# Substitutions at a nanobody interface with terpredoxin

## The covered surface

The nanobody covered a short helix and neighbouring loops on terpredoxin from Pseudomonas, a surface that mixes acidic side chains with exposed hydrophobic ones.

Target sequence: MPRVVFIDEQSGEYAVDAQDGQSLMEVATQNGVPGIVAECGGSCVCATCRIEIEDAWVEIVGEANPDENDLLQSTGEPMTAGTRLSCQVFIDPSMDGLIVRVPLPA

Starting nanobody sequence: QVQLVESGGGLVQAGGSLRLSCAASGRTDSLYAMGWFRQAPGKEREFVAVVTTKKGVTDYAHSVKGRFTISRDNAKNTVYLQMNSLKPEDTAVYYCAVKDWYRGGRSYDYWGQGTQVTVSS

The predicted pose of the binder on its target:
Amino acid sequence: MPRVVFIDEQSGEYAVDAQDGQSLMEVATQNGVPGIVAECGGSCVCATCRIEIEDAWVEIVGEANPDENDLLQSTGEPMTAGTRLSCQVFIDPSMDGLIVRVPLPA
Amino acid sequence: QVQLVESGGGLVQAGGSLRLSCAASGRTDSLYAMGWFRQAPGKEREFVAVVTTKKGVTDYAHSVKGRFTISRDNAKNTVYLQMNSLKPEDTAVYYCAVKDWYRGGRSYDYWGQGTQVTVSS
Repeated sequence: MPRVVFIDEQSGEYAVDAQDGQSLMEVATQNGVPGIVAECGGSCVCATCRIEIEDAWVEIVGEANPDENDLLQSTGEPMTAGTRLSCQVFIDPSMDGLIVRVPLPA
Repeated sequence: QVQLVESGGGLVQAGGSLRLSCAASGRTDSLYAMGWFRQAPGKEREFVAVVTTKKGVTDYAHSVKGRFTISRDNAKNTVYLQMNSLKPEDTAVYYCAVKDWYRGGRSYDYWGQGTQVTVSS
């Protein structure tokens, strides 16, 4: 059961247990992590779906693929290698200890 | 399409060593992580180790850390698992699995057939 640590810049750390196959959005919303509210109803085009994977984890998690990258770029906000949509990142057993940063609302 | 072939399994006494190999073939240029999993009879499949293809970042399950070493031969698209100080509880079928940047699924994208490792007391 992978443990995920969400780091919210305003309210601190949220260490939660995830199940394989859950998206980071599902994990965060089920555990009350602030800043991931799924305002877009799962369409993954709103600011509340956007997260930053901690640098040490980016290679294991993987960067956004071309389709996700197009969605992220459509917002016009700056991206890093760790910028992902929380609904598109799925937990697997190799992610125990994954660290995810929740950016401040725009 | 990616094919994964494991080898190197067998019977070994406790305290011994084995080295597993997994060769990846097919469309391998977008693979970004290669790992090992294992499944003992009556148990769920569990993560063992992973290595990334870009910078070679590794991670290990707590139960094998310090005893197992994952490594990769970039030129051959082959990942290895060196298993030292083997214990009877390491007995399992060991699977190679890989992640493909284009797939983005809920799990590892391609899996091998598995190789049996049996550690006798």

Every structure and outcome described here was computed, and none came from a measurement. Numbering is sequential along each chain and follows no antibody scheme. Each design carried substitutions in the binder and was compared with its parent, the best design up to that point.

## CDR contacts along the helix and adjoining loops

The first design, Y32P with G56R, came out far behind in the prediction and could not be placed reliably on the target. Binder Tyr32 had lain against target Val61 and Gly62, hydrogen bonding to the Val61 backbone, while binder Gly56 had grazed target Glu59. Losing the ring or enlarging the glycine could each have been responsible.

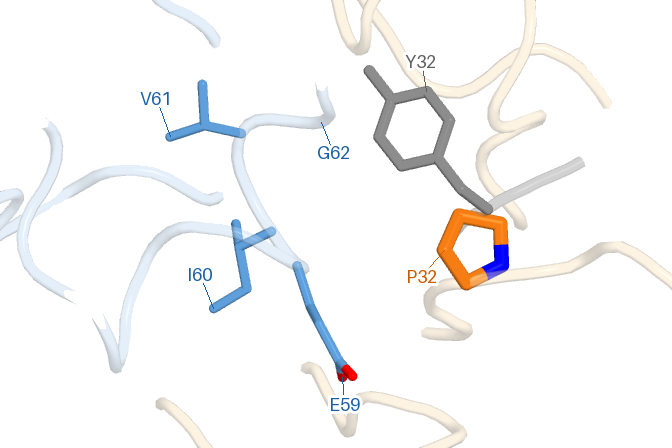
Y32P near target Glu59 to Gly62, with the old side chain gray, the new one orange and target residues blue. The close-ups each come from a single predicted structure, whose polar contacts are dashed; some don't hold up in repeat predictions, and the text doesn't count them.

W101Q was superior by the score and became the parent. Binder Trp101 had hydrogen bonded to the backbone of target Glu63 and Ala64 and covered Ala64 to Pro66. Glutamine made no lasting contact, and binder Arg106 also lost its bond to the target Gly21 backbone. These losses did not explain the improvement.

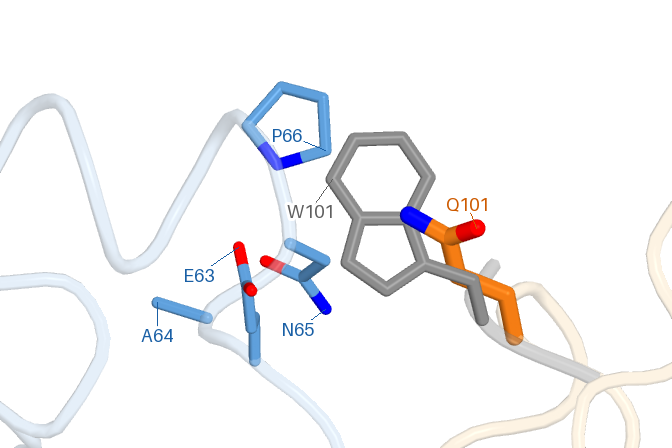
W101Q beside target Glu63, Ala64, Asn65 and Pro66.

D59W was expected to reduce affinity greatly. Binder Asp59 had only skirted target Trp57, Ile60, Ser94 and Asp96. No dependable complex emerged with tryptophan, suggesting little room for a larger side chain.

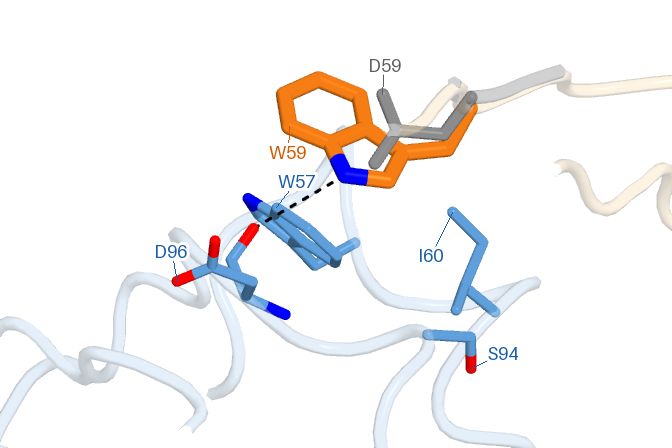
D59W with target Trp57, Ile60, Ser94 and Asp96.

With Y108E, the design fell behind in the prediction. Binder Tyr108 had rested on target Asp92 and Ser94 and hydrogen bonded to the serine, whereas glutamate held neither. New contacts from binder Val57 to target Glu59 and binder Lys99 to target Ser94 did not compensate. A carboxylate was probably a poor replacement for a ring beside an aspartate.

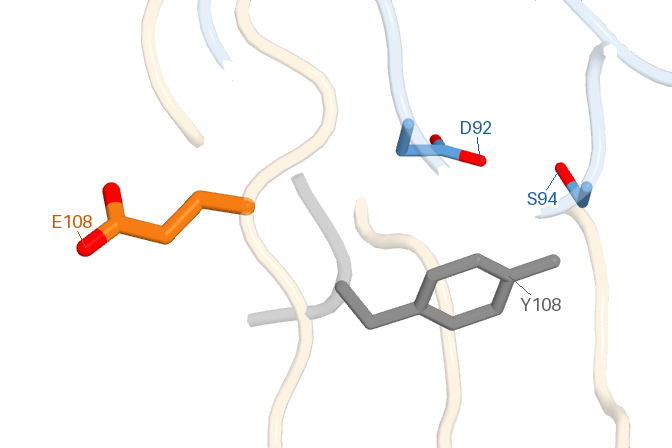
Y108E beside target Asp92 and Ser94.

K99R proved far inferior by the score. Binder Lys99 had linked helix and loop through a hydrogen bond to the target Ile60 backbone and a salt bridge with target Asp92. Arginine kept the charge but left the binding mode uncertain, so the site may require lysine's compact ammonium group.

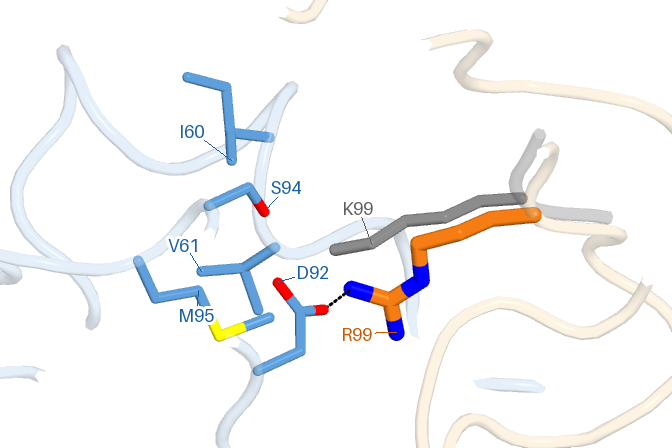
K99R among target Ile60, Val61, Asp92, Ser94 and Met95.

## CDR2 and the CDR3 residues facing the target loop

For G56Y, a large reduction in affinity was expected. Binder Gly56 had scarcely reached target Glu59, yet tyrosine gave no reliable placement. As with the earlier arginine, the CDR2 turn may have needed a backbone conformation that favors glycine.

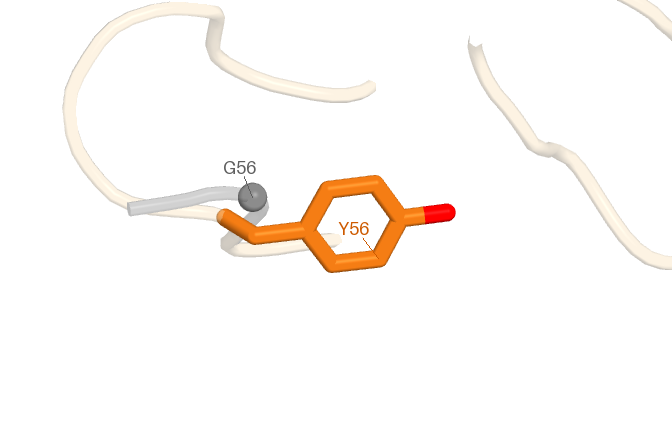
G56Y, with the variant laid onto the parent's pose.

Together, D59G, R106K and Y108F were about level with the parent by the score and were not retained. Binder Gly59 made no stable contact, and Lys106 only brushed target Phe90, against which arginine had packed. Binder Phe108 still covered target Asp92 and Ser94 without the hydrogen bond. The hydroxyl thus seemed dispensable, although new contacts may have offset its loss: binder Val50 and Lys99 engaged target Ser94, and binder Val57 met target Glu59.

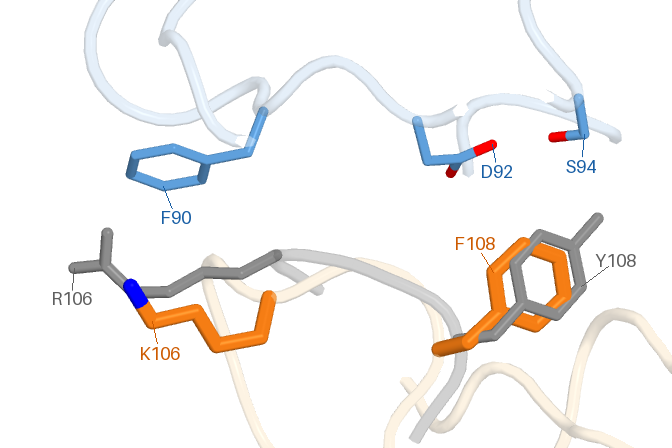
Y108F and R106K with target Phe90, Asp92 and Ser94.

The prediction put K55Q, V57N and D59L far behind the parent, with no well-defined complex. Binder Lys55 had touched target Glu59 and bonded to it through its own backbone, and binder Val57 had leaned on target Ile60. A polar asparagine beside that isoleucine, or leucine's added bulk at the interface edge, could have been costly.

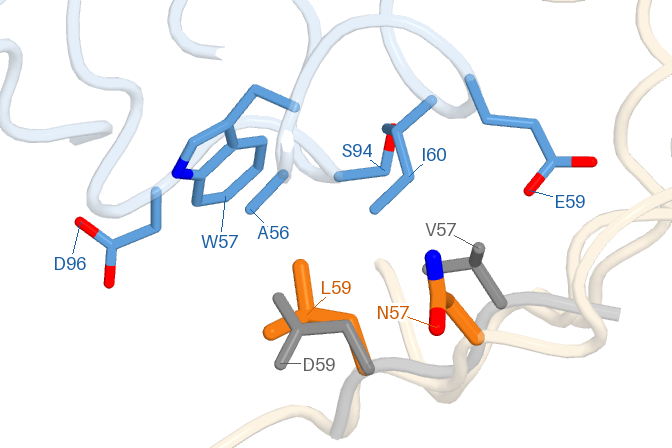
D59L and V57N near target Trp57, Glu59, Ile60 and Ser94.

Pairing R106S with Y108H gave a design far inferior by the score. Serine lost the contact with target Phe90, and histidine barely reached target Asp92 and Ser94. Binder Ser107 gained contact with that aspartate and binder Lys99 bonded to that serine, but shrinking both side chains probably left too little of the target loop covered.

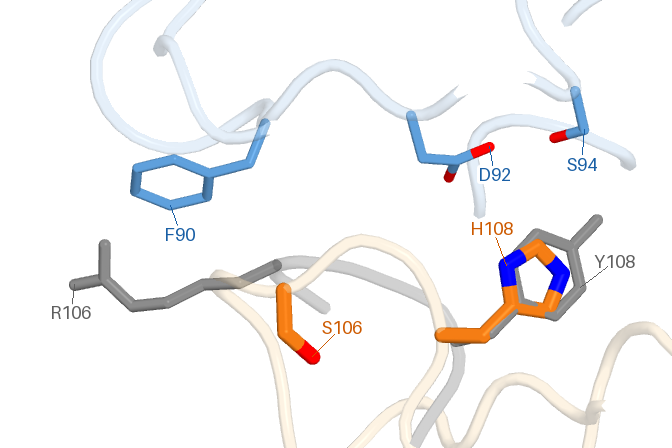
Y108H and R106S with target Phe90, Asp92 and Ser94.

G105F was expected to reduce affinity sharply. Binder Gly105 had made glancing contact with target Phe90, and the variant had no trustworthy orientation. Although two phenyl rings can stack, the added ring may instead have crowded the site or distorted CDR3.

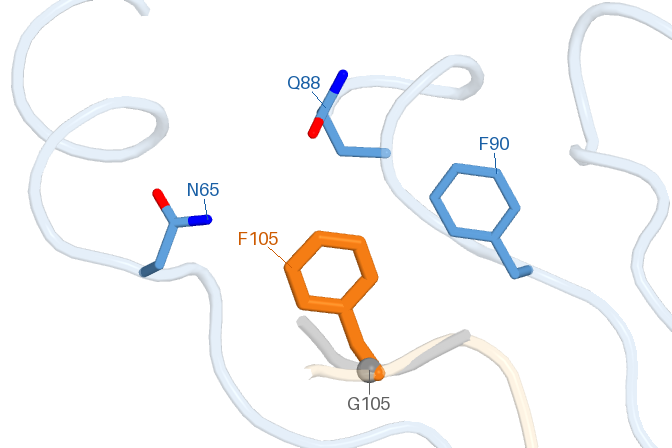
G105F near target Asn65, Gln88 and Phe90.

## Binder positions around target Ile60 and Asp92

The combination of L31I, A33V and Y108W came out ahead in the prediction and was carried forward. Binder position 31 stayed out of steady contact, while Val33 reached target Ile60, which alanine had not. Binder Trp108 lay against target Asp92 and hydrogen bonded to it, but the contacts of the former tyrosine with target Ser94 were lost, as was the bond from binder Lys99 to target Ile60. The added hydrophobic packing plausibly helped, though no substitution was tested alone.

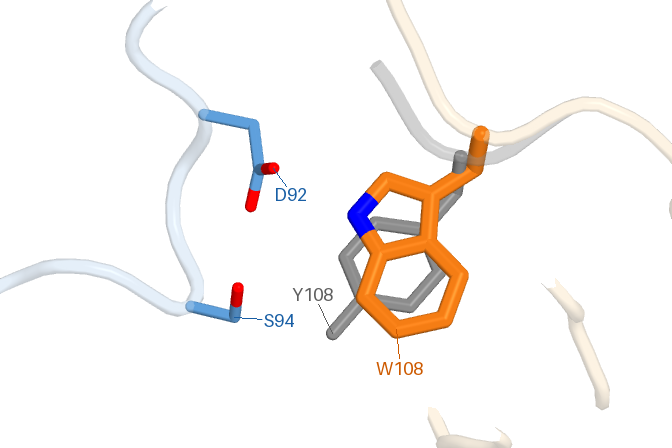
Y108W beside target Asp92 and Ser94.

A design bearing V33T, K54R and V57Y was markedly inferior by the score. Binder Thr33 exchanged packing against target Ile60 for a bond to the Glu59 backbone, and binder Arg54 left target Glu59 for a salt bridge with Glu63. Binder Tyr57 kept contact with target Ile60, and binder Lys99 regained its bond there. The extra polar interactions may not have repaid the lost packing.

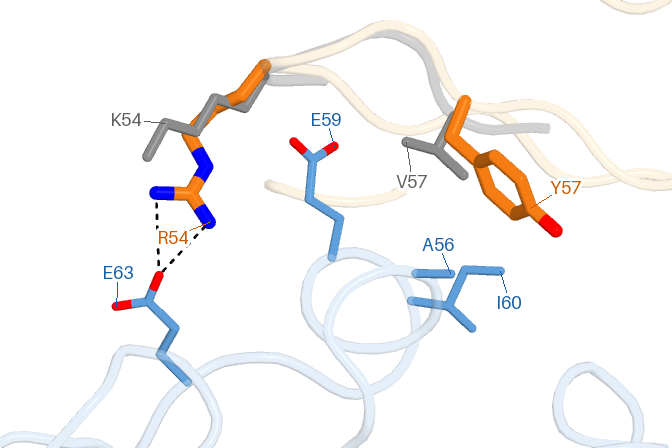
K54R and V57Y with target Ala56, Glu59, Ile60 and Glu63.

S107G with W108Y was expected to enhance affinity, and this design became the parent. Binder Gly107 lightly touched target Asp92, while the restored Tyr108 again covered target Asp92 and Ser94 and bonded to the serine. Binder Lys99 recovered its bond to the target Ile60 backbone. Glycine may have helped CDR3 settle, but its effect could not be separated from the return of tyrosine.

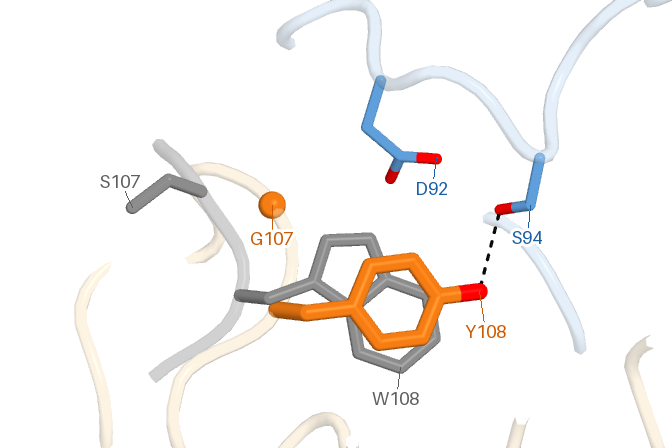
W108Y and S107G beside target Asp92 and Ser94.

Y32W and D59E together fell far behind in the prediction. Binder Trp32 rested on target Gly62, as tyrosine had in the parent, and the longer binder Glu59 pressed against target Trp57 and Ile60. Binder Val33 and Val50 lost target Ile60, and binder Phe37 lost target Pro93. Meanwhile, binder Val50 met target Ser94 and binder Val57 closed on the helix, suggesting an unfavorable shift of the hydrophobic contacts.

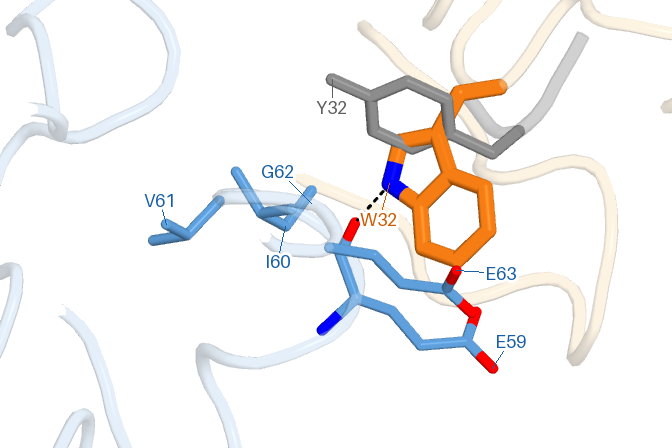
Y32W alongside target Glu59 to Glu63.

## Binder positions facing target Glu59 and Phe90

The set T52N, V57L and K99V was far inferior by the score and yielded no credible binding mode. Binder Thr52 had bonded to target Glu59 and touched both it and Ile60, whereas binder Val57 was peripheral. Valine at binder position 99 could supply neither lysine's salt bridge nor its side-chain hydrogen bond, a likely but unisolated cause.

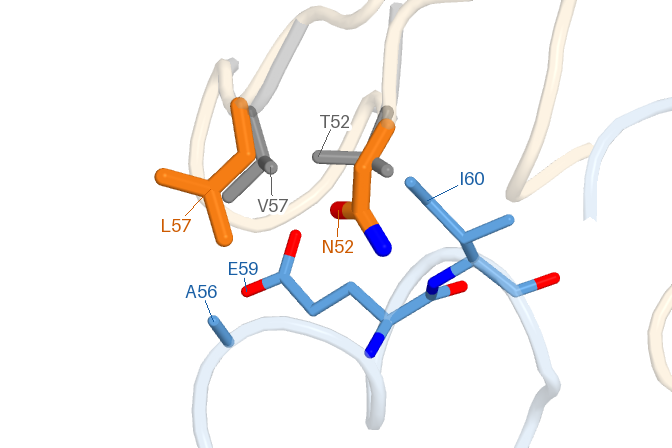
T52N and V57L laid onto the parent's pose, near target Ala56, Glu59 and Ile60.

A large loss of affinity was expected from D59F with R106I, and the complex was poorly defined. Phenylalanine added bulk where binder Asp59 had barely met the target, recalling the tryptophan design. The shorter, branched isoleucine may also have failed to reproduce arginine's contact with target Phe90.

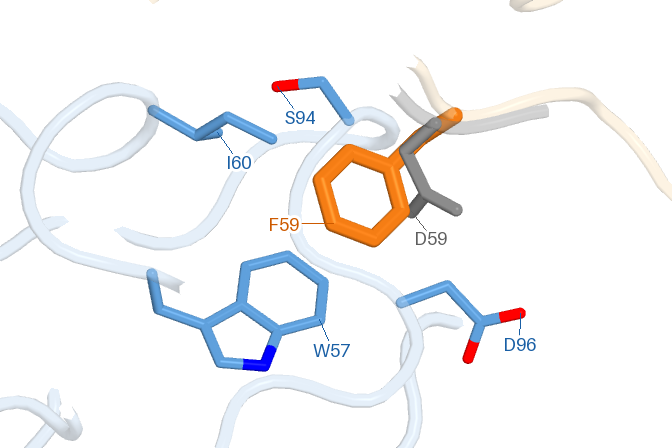
D59F with target Trp57, Ile60, Ser94 and Asp96.

V33L combined with K55L came out far behind in the prediction, without a reliable orientation. Binder Val33 had contacted target Ile60, and binder Lys55 had held target Glu59. Leucine may have been too large at the first site or ill suited to the acidic neighbour at the second.

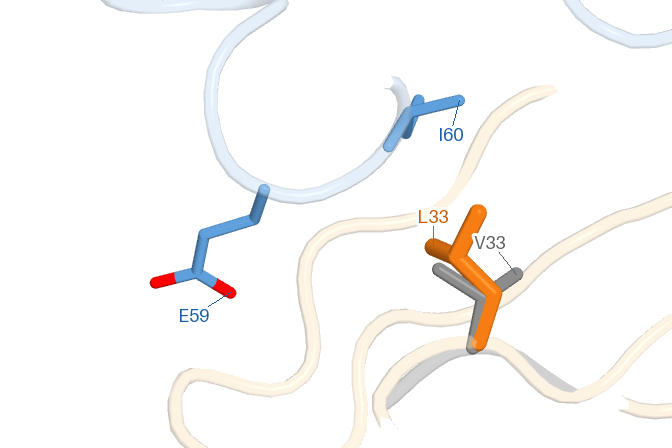
V33L laid onto the parent's pose, beside target Glu59 and Ile60.

By the score, T52N with R106F was greatly inferior, and its placement was uncertain. The substitutions replaced the threonine that had bonded to target Glu59 and the arginine that had lain against target Phe90. Both T52N designs fared poorly, but each contained other changes that could have accounted for this.

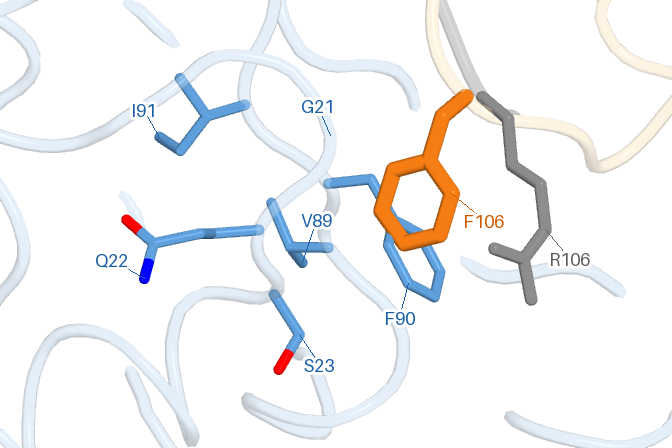
R106F laid onto the parent's pose, near target Gly21 to Ser23 and Val89 to Ile91.

## The interface as a whole

The best design was the one produced by S107G with W108Y. It differed from the start by L31I, A33V, W101Q and S107G, was far superior by the score, and had a confidently predicted interface.

Final sequence: QVQLVESGGGLVQAGGSLRLSCAASGRTDSIYVMGWFRQAPGKEREFVAVVTTKKGVTDYAHSVKGRFTISRDNAKNTVYLQMNSLKPEDTAVYYCAVKDQYRGGRGYDYWGQGTQVTVSS

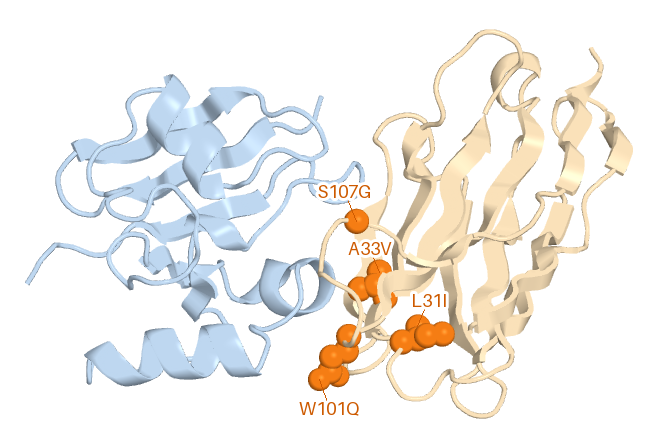
The final complex, with the target pale blue, the binder pale orange and side chains that differ from the start as orange spheres.

The predictions favored a binder that spanned helix and loop with Lys99, bonding to the target Ile60 backbone and pairing with target Asp92. Around it, small hydrophobic side chains at binder positions 33 and 50 met target Ile60, framework Phe37 and Phe47 covered target Pro93, and binder Tyr32 lay on target Gly62. Binder Thr52, Lys54 and Lys55 surrounded target Glu59. At the target loop, the preference was for a large aromatic residue, such as tyrosine, at binder position 108 and a long basic one at 106, while the contacts of binder Trp101 were dispensable.

Single substitutions in the binder argued against arginine at 99, glutamate at 108, tryptophan at 59, and aromatic rings in place of Gly56 or Gly105. Less directly, the combined designs argued against enlarging binder Asp59 at all, or replacing binder Val33 with a polar or larger residue.